# Side-chain swaps in a minibinder for a PTS EIIA type-2 domain

The surface covered by the binder was a patchwork of helices, loops and strand on a PTS EIIA type-2 domain-containing protein from Hyphomicrobiales, mixing nonpolar side chains with exposed backbone and several arginines. The 94-residue minibinder lay across it mainly through helix 2, assisted by helices 1 and 3. All structures and binding outcomes described here came from computation rather than experiment.

Target sequence: MKASDFVGPGNVVLGLAAPSKAKVIEAIAKQAGAALGIPDSVILDALMRRESLGSTGVGDGVAIPHAPVPGLARPVGWLASLARPIDFDAIDAGPVDIVLVLLTPVQTHREHLNVLACLARRLRSQEVLQGIRAASSAAQLHEALVGP

Starting binder sequence: SKKKVLKKLKKSVEELLEKVKRLPGNMSDSIYEPLEDMLDRIFLIIYYNASEDETDVIDQFWKTYVGYEKKDEEEIIEELEELIEVLEELIEQQ

The predicted pose of the binder on its target:
């Protein structure tokens, strides 16, 4: 399995401007809701409930917010590069400028962990992070994540 | 640093262990569901911060743990104590 299985070319947000963790997640939930035909409040509430149990800021400026969402047939993700780094209460105490939201079907305990592991391994590559941070278009941003 | 992240993560697991020890007998679904989400975060951070060899060890531990059947309080305590030992070993390898 690979990142391109979960993050399509249209599932990227270049230079997202938002002042806080909650506003970043809200903006991505709005895009996901429009794309999936699911109310954005349902997605936002699921992501914020999960995030409240402990930050998904994993280090190196990366956060991977995730939650099960009713009505999904398969896992789907959104990659955002942030216009400015924000406080995300990350484990390394650093600000976050790269956010990958993963939405999963309900009742997929083992499968969502495999997807999270796949995405985490991709995002720990310094070459990938450099490409994401250097991207100047949606196509470049997507290619940085899913390219060789 | 990776060692600093692993130490913070170990502290998080220790705090979770203390919360579980303070629960009444019988674990309820309202306690088990938040615990499961907290463990998902812990494994996500390990997957991001550990080397490939270290993630193989954690994957094997997770497969043993993730018989995600409802477990009694004592079983959960033993598994969290084992996870702390795994984290101590990973920290020492740094």
């Amino acid at each position: 399995m690979k990142a391109s299985d979960f993050v399509g070319p249209g599932n990227v947000v270049l230079g997202l401007a938002a002042p806080s963790k909650a506003k970043v997640i809200e903006a991505i939930a709005k895009q996901a809701g429009a794309a999936l035909g699911i109310p954005d409040s349902v997605i936002l509430d699921a992501l914020m409930r999960r995030e409240s149990l402990g930050s998904t800021g994993v280090g190196d400026g990366v956060a991977i917010p995730h939650a099960p969402v009713p009505g999904l047939a398969r896992p789907v993700g959104w990659l955002a590069s942030l216009a400015r780094p924000i406080d995300f209460d990350a484990i390394d105490a650093g600000p976050v400028d790269i956010v990958l939201v993963l939405l999963t079907p309900v009742q997929t305990h083992r499968e969502h962990l495999n997807v999270l592991a796949c995405l985490a391994r991709r995002l720990r590559s310094q070459e990938v992070l450099q490409g994401i941070r250097a991207a100047s278009s949606a196509a470049q941003l997507h290619e940085a994540l899913v390219g060789p | 640093s990776k060692k600093k992240v692993l130490k913070k993560l170990k502290k998080s697991v220790e705090e979770l262990l203390e919360k579980v020890k303070r629960l009444p007998g019988n674990m309820s679904d309202s306690i088990y569901e938040p615990l499961e989400d907290m463990l998902d975060r812990i494994f996500l951070i390990i997957y991001y911060n550990a080397s490939e060899d270290e993630t193989d060890v954690i994957d094997q531990f997770w497969k043993t743990y993730v018989g995600y059947e409802k477990k009694d309080e004592e079983e959960i305590i033993e598994e969290l104590e084992e996870l702390i030992e795994v984290l101590e070993e990973l920290i020492e390898q740094q």

Each variant carried one swap in the binder and was compared with the template, the best design up to that point.

## 1. Y48I

Binder Y48, in helix 2, lay against target V58, G59, D60, V62, A120, L123 and R124, hydrogen-bonding to D60 and the backbone of L123. There was reason to expect that Y48I would weaken binding, and the template was kept. Isoleucine reached only V58 and A120. The shorter side chain probably left the pocket underfilled, and it could not replace the hydrogen bonds.

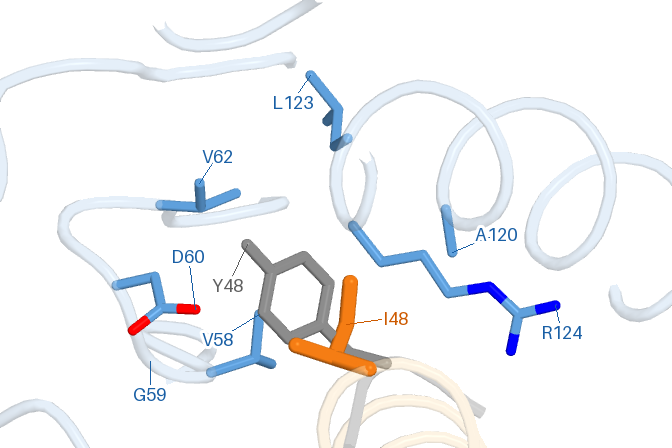
Y48I among target V58, D60, V62, A120, L123 and R124, with the old side chain in gray, the new one in orange and target residues in blue. Dashes in these pictures mark polar contacts in a single prediction; some don't hold up in repeat predictions, and the text doesn't count them.

## 2. F43Y

F43, also in helix 2, had no persistent contact with the target. F43Y was predicted to be favorable for binding and became the template. The tyrosine likewise lacked a steady partner, although binder P34 now touched target L53. The contacts did not explain the gain.

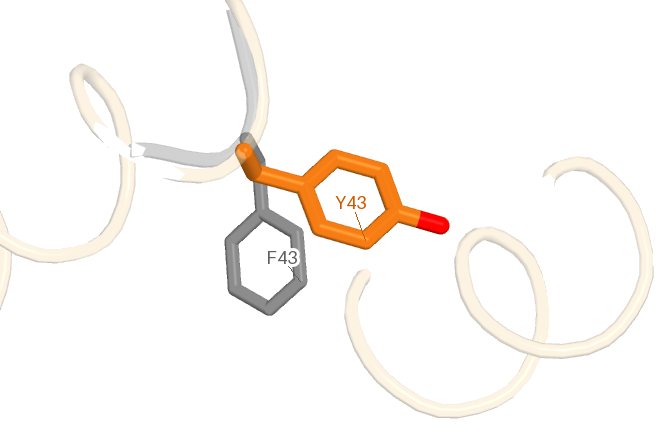
F43Y, with no target residue near enough to be drawn.

## 3. Y48R

Y48R replaced the tyrosine seated among target V58, V62, A120, L123 and R124. For predicted binding, the swap was severely detrimental, and it was discarded. The complex could not be modelled with confidence, so no new contacts could be assigned. A positive charge presumably suited neither the largely nonpolar pocket nor neighboring R124, and arginine, like isoleucine, lacked the aromatic ring.

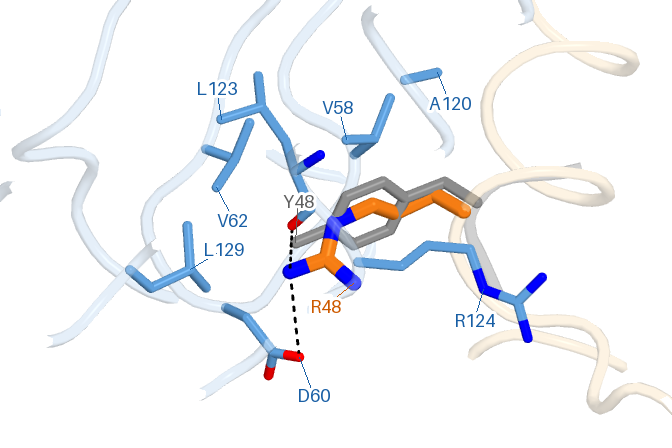
Y48R with target V58, D60, V62, A120, L123, R124 and L129.

## 4. L44H

L44, in helix 2, rested on a nonpolar patch formed by target V58, I64 and L116. With L44H, computed binding dropped sharply, and the template stood. Histidine retained V58 and L116 but exchanged I64 for T56 and H66, while binder K8 lost its hold on target I91. A rigid, polar ring probably fitted this patch less well than leucine.

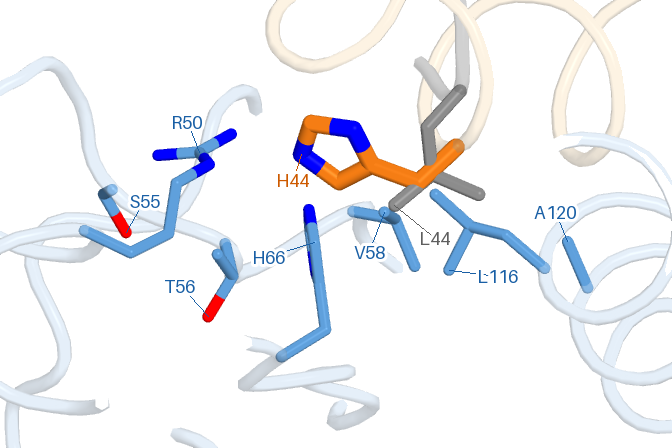
L44H with target T56, V58, H66 and L116.

## 5. P34D

P34, early in helix 2, leaned on target L53. P34D was expected to strengthen binding and was carried forward. Aspartate kept the L53 contact, and binder D40 gained a salt bridge to target R110, although K8 lost its hydrogen bond to the I91 backbone. Added negative charge may have complemented nearby target R49 and R50; removing proline may also have relaxed the helix.

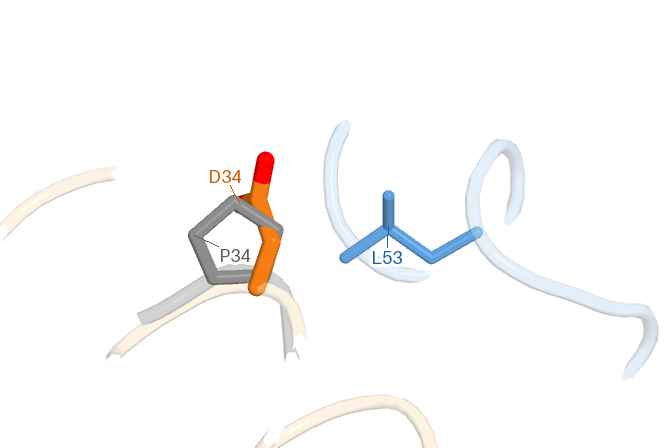
P34D beside target L53.

## 6. K8R

K8, in helix 1, only grazed target I91 and A93 in this template. K8R was predicted to be neutral for binding and was not retained. Arginine lay against I91 and hydrogen-bonded to its backbone, but such an exposed bond probably offered little advantage over contact with water.

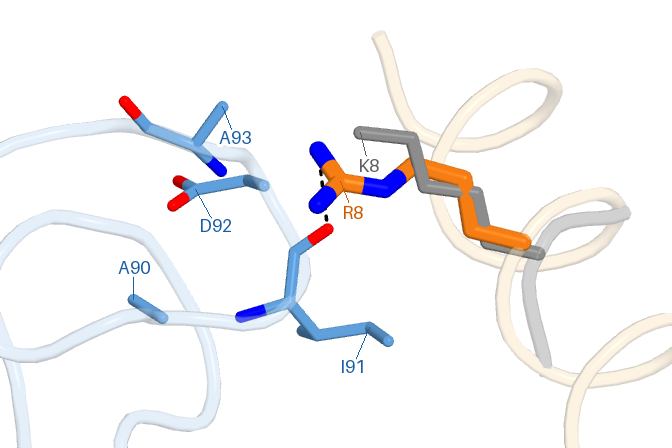
K8R near target A90, I91, D92 and A93.

## 7. D37G

D37, in helix 2, touched target R50 and L53 and formed a salt bridge with R50. For modelled binding, D37G was beneficial, and it joined the template. Glycine scarcely reached either residue, but binder D40 now paired with R50, and binder K2 with target D60. Removing the side chain may have relieved crowding while a neighboring acid took over the charge pairing.

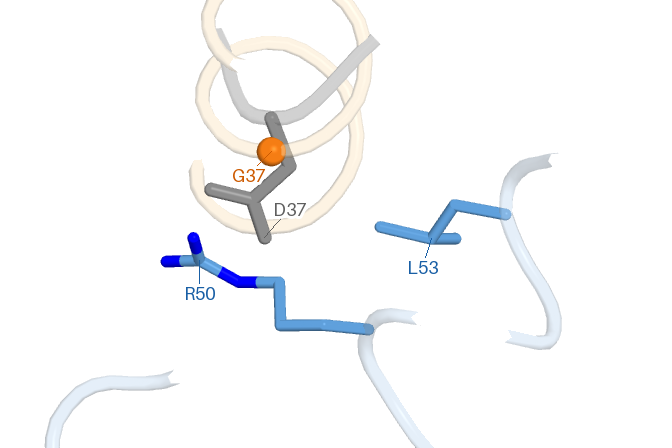
D37G beside target R50 and L53.

## 8. Y47V

Y47, near the end of helix 2, lay on target A117. With Y47V, computed binding went up, and this variant became the template. Valine touched A117 and R121, and its backbone hydrogen-bonded to R124. Binder Y43 now settled on target L113 and A117, and binder E36 paired with R50, although the K2 salt bridge and the contact between binder L44 and target L116 were lost. The smaller residue plausibly let the two helices nest together, making room for Y43.

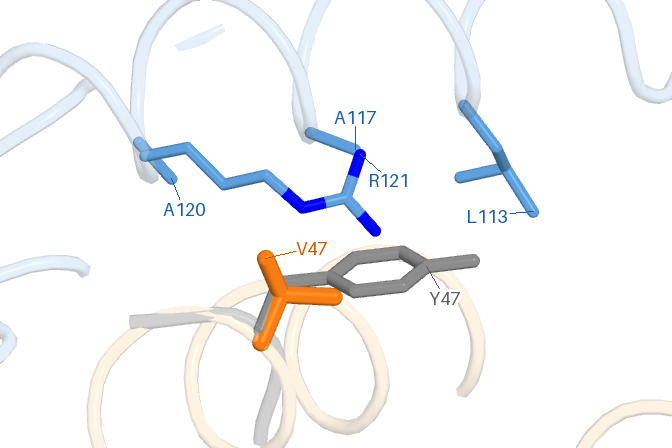
Y47V with target L113, A117, A120 and R121.

## 9. L44F

In this template, L44 contacted target V58 and I64. There was reason to expect much weaker binding from L44F, which was set aside. Phenylalanine kept both contacts and extended to T56 and H66, but binder R41 lost its hydrogen bond to the target G54 backbone and its packing on S55. Since polar and nonpolar rings had both fared badly here, shape was the likely problem: a ring may have pushed helix 2 out of position.

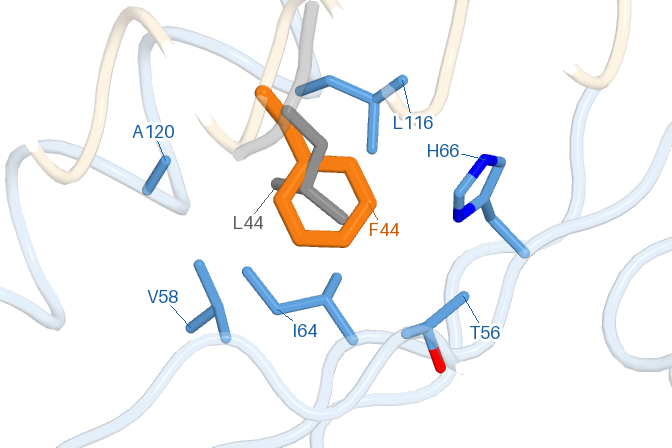
L44F with target T56, V58, I64, H66 and L116.

## 10. K8R

K8R was tested again on the updated template, where the lysine rested against target I91. The swap was computed to be neutral for binding, and lysine stayed. Arginine kept that contact and hydrogen-bonded to the backbones of A90 and I91. Again, extra bonds at the rim appeared to count for little.

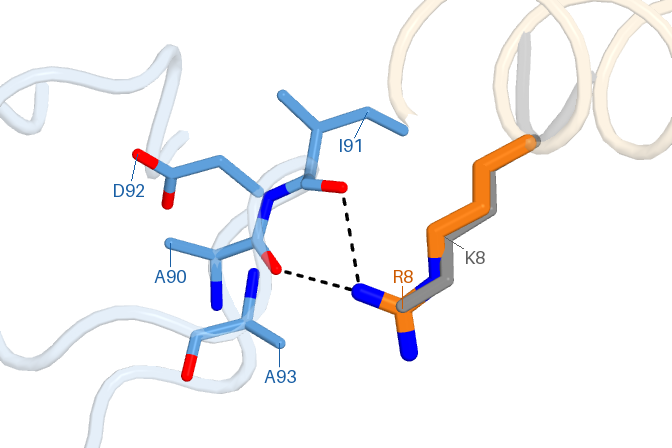
K8R alongside target A90, I91, D92 and A93.

## 11. I45M

I45, in helix 2, touched target I91. For predicted binding, I45M made little difference, so the template was unchanged. Methionine additionally reached T56 and V58, but binder Y48 lost contact with target V62, and the salt bridge from binder E36 to R50 disappeared. Gains and losses may have cancelled.

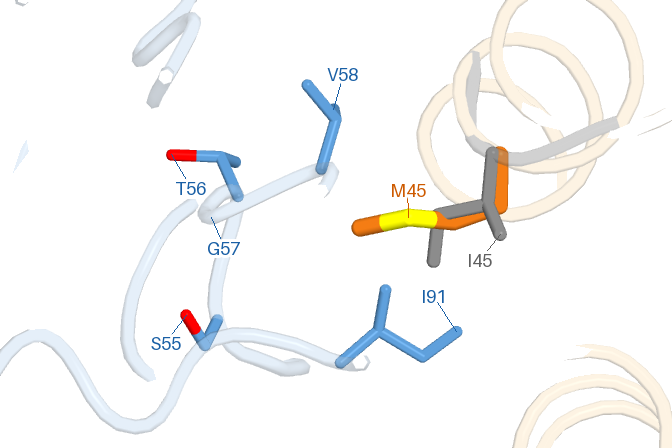
I45M with target T56, V58 and I91.

## 12. N49D

N49, at the end of helix 2, hydrogen-bonded to the backbone of target V58. With N49D, computed binding went down, and asparagine was kept. Aspartate found no lasting partner, and the backbone of binder A50 lost its bond to target R124. The amide had probably donated a hydrogen bond that a carboxylate could not, and negative charge near target D60 may have added to the cost.

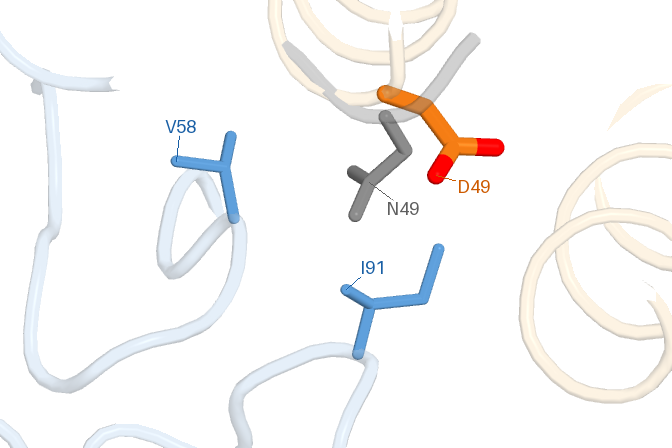
N49D near target V58 and I91.

## 13. S30E

S30, near the start of helix 2, just brushed target R49. S30E was expected to make binding neither stronger nor weaker and was not adopted. Glutamate also made only glancing contact, while the salt bridges from binder E33 and E36 to target R49 and R50 were lost. This already acidic edge seemed to have little use for another acid.

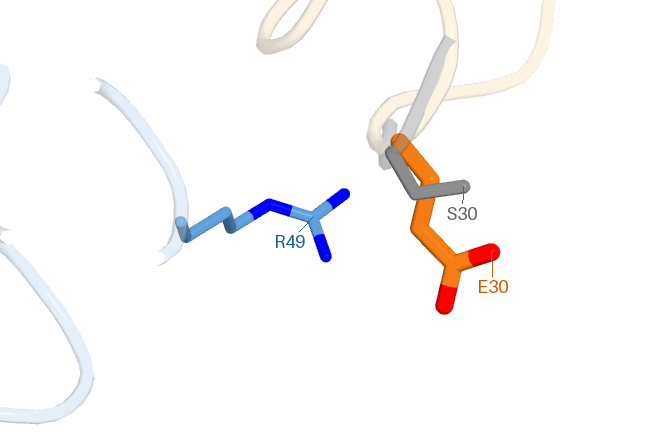
S30E beside target R49.

## 14. D40A

D40, midway along helix 2, formed a salt bridge with target R50, hydrogen-bonded to H112, and lay against H112 and L113. D40A was predicted to be neutral for binding, and the template remained. Alanine only skimmed H66, L113 and L116, but binder E36 picked up the hydrogen bond to H112. The neighboring acid may thus have compensated.

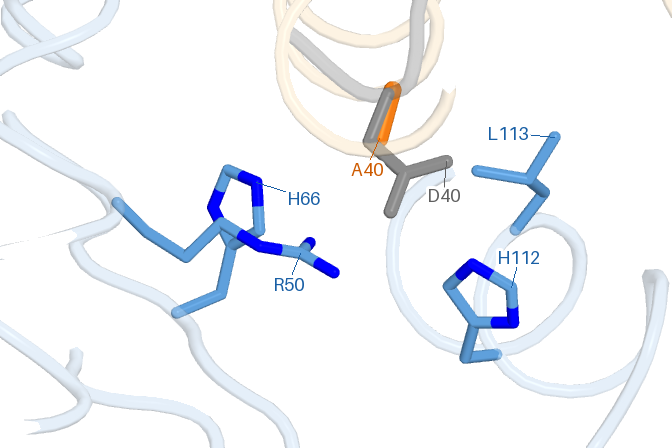
D40A with target R50, H66, H112 and L113.

## 15. A50V

A50, in the loop after helix 2, hydrogen-bonded through its backbone to target R124. For modelled binding, A50V was neutral, and it was not carried forward. Valine had only marginal contact with R124, suggesting that the added bulk found little to pack against and that the backbone bond was dispensable.

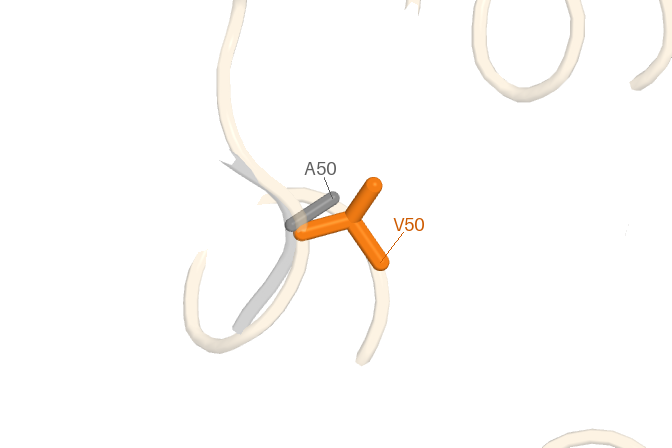
A50V, with no target residue within drawing range.

## 16. S30A

S30A removed the hydroxyl from the serine that skirted target R49. Computed binding stayed essentially flat, and serine was retained. Alanine had no stable contact; binder E33 and E36 lost their salt bridges, while E36 gained a hydrogen bond to target H112. Together with S30E, this suggested a tolerant, peripheral position.

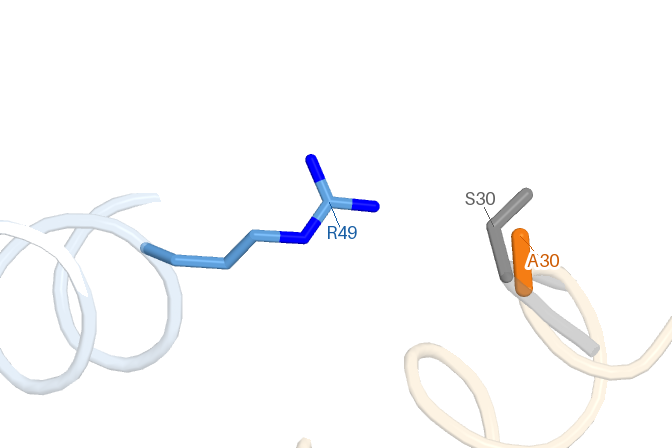
S30A near target R49.

## The resulting design

The best design carried P34D/D37G/F43Y/Y47V. It was predicted to bind far better than the starting design, and its interface was modelled with confidence.

Final binder sequence: SKKKVLKKLKKSVEELLEKVKRLPGNMSDSIYEDLEGMLDRIYLIIVYNASEDETDVIDQFWKTYVGYEKKDEEEIIEELEELIEVLEELIEQQ

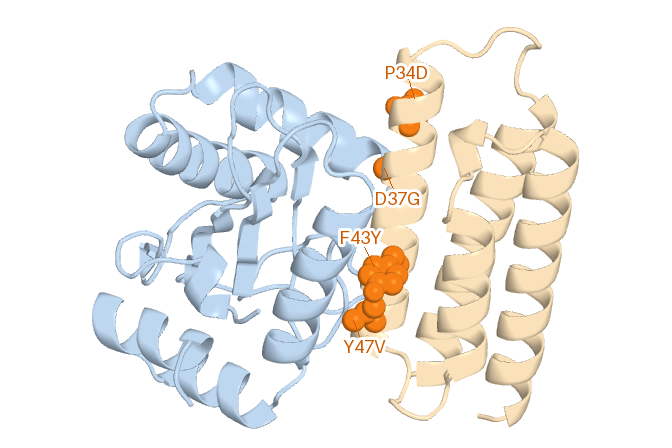
The whole final complex, with the target in pale blue, the binder in pale orange and side chains that differ from the start as orange spheres.

## What the target wants from a binder

The predictions favored an interface carried by binder positions 44, 48 and 49. These called for leucine on target V58 and I64, tyrosine in the pocket between V58, D60, L123 and R124, and a neutral amide bonding to the V58 backbone. Rings at 44, isoleucine or arginine at 48, and aspartate at 49 were the swaps to avoid.

Around that core, the predictions favored less bulk: glycine at binder position 37, facing target R50 and L53, and valine at 47, facing A117 and R121. Tyrosine was preferred at 43 and eventually lay on target L113 and A117, with binder F61, W62 and Y65 also covering L113. Aspartate was preferred at 34, where it finally joined binder E33, E36 and D40 in pairing with target R49 and R50, though individual salt bridges appeared replaceable. Binder positions 8, 30, 40, 45 and 50 tolerated the swaps tested, and extra contacts at 8 and 45 brought no predicted gain in binding.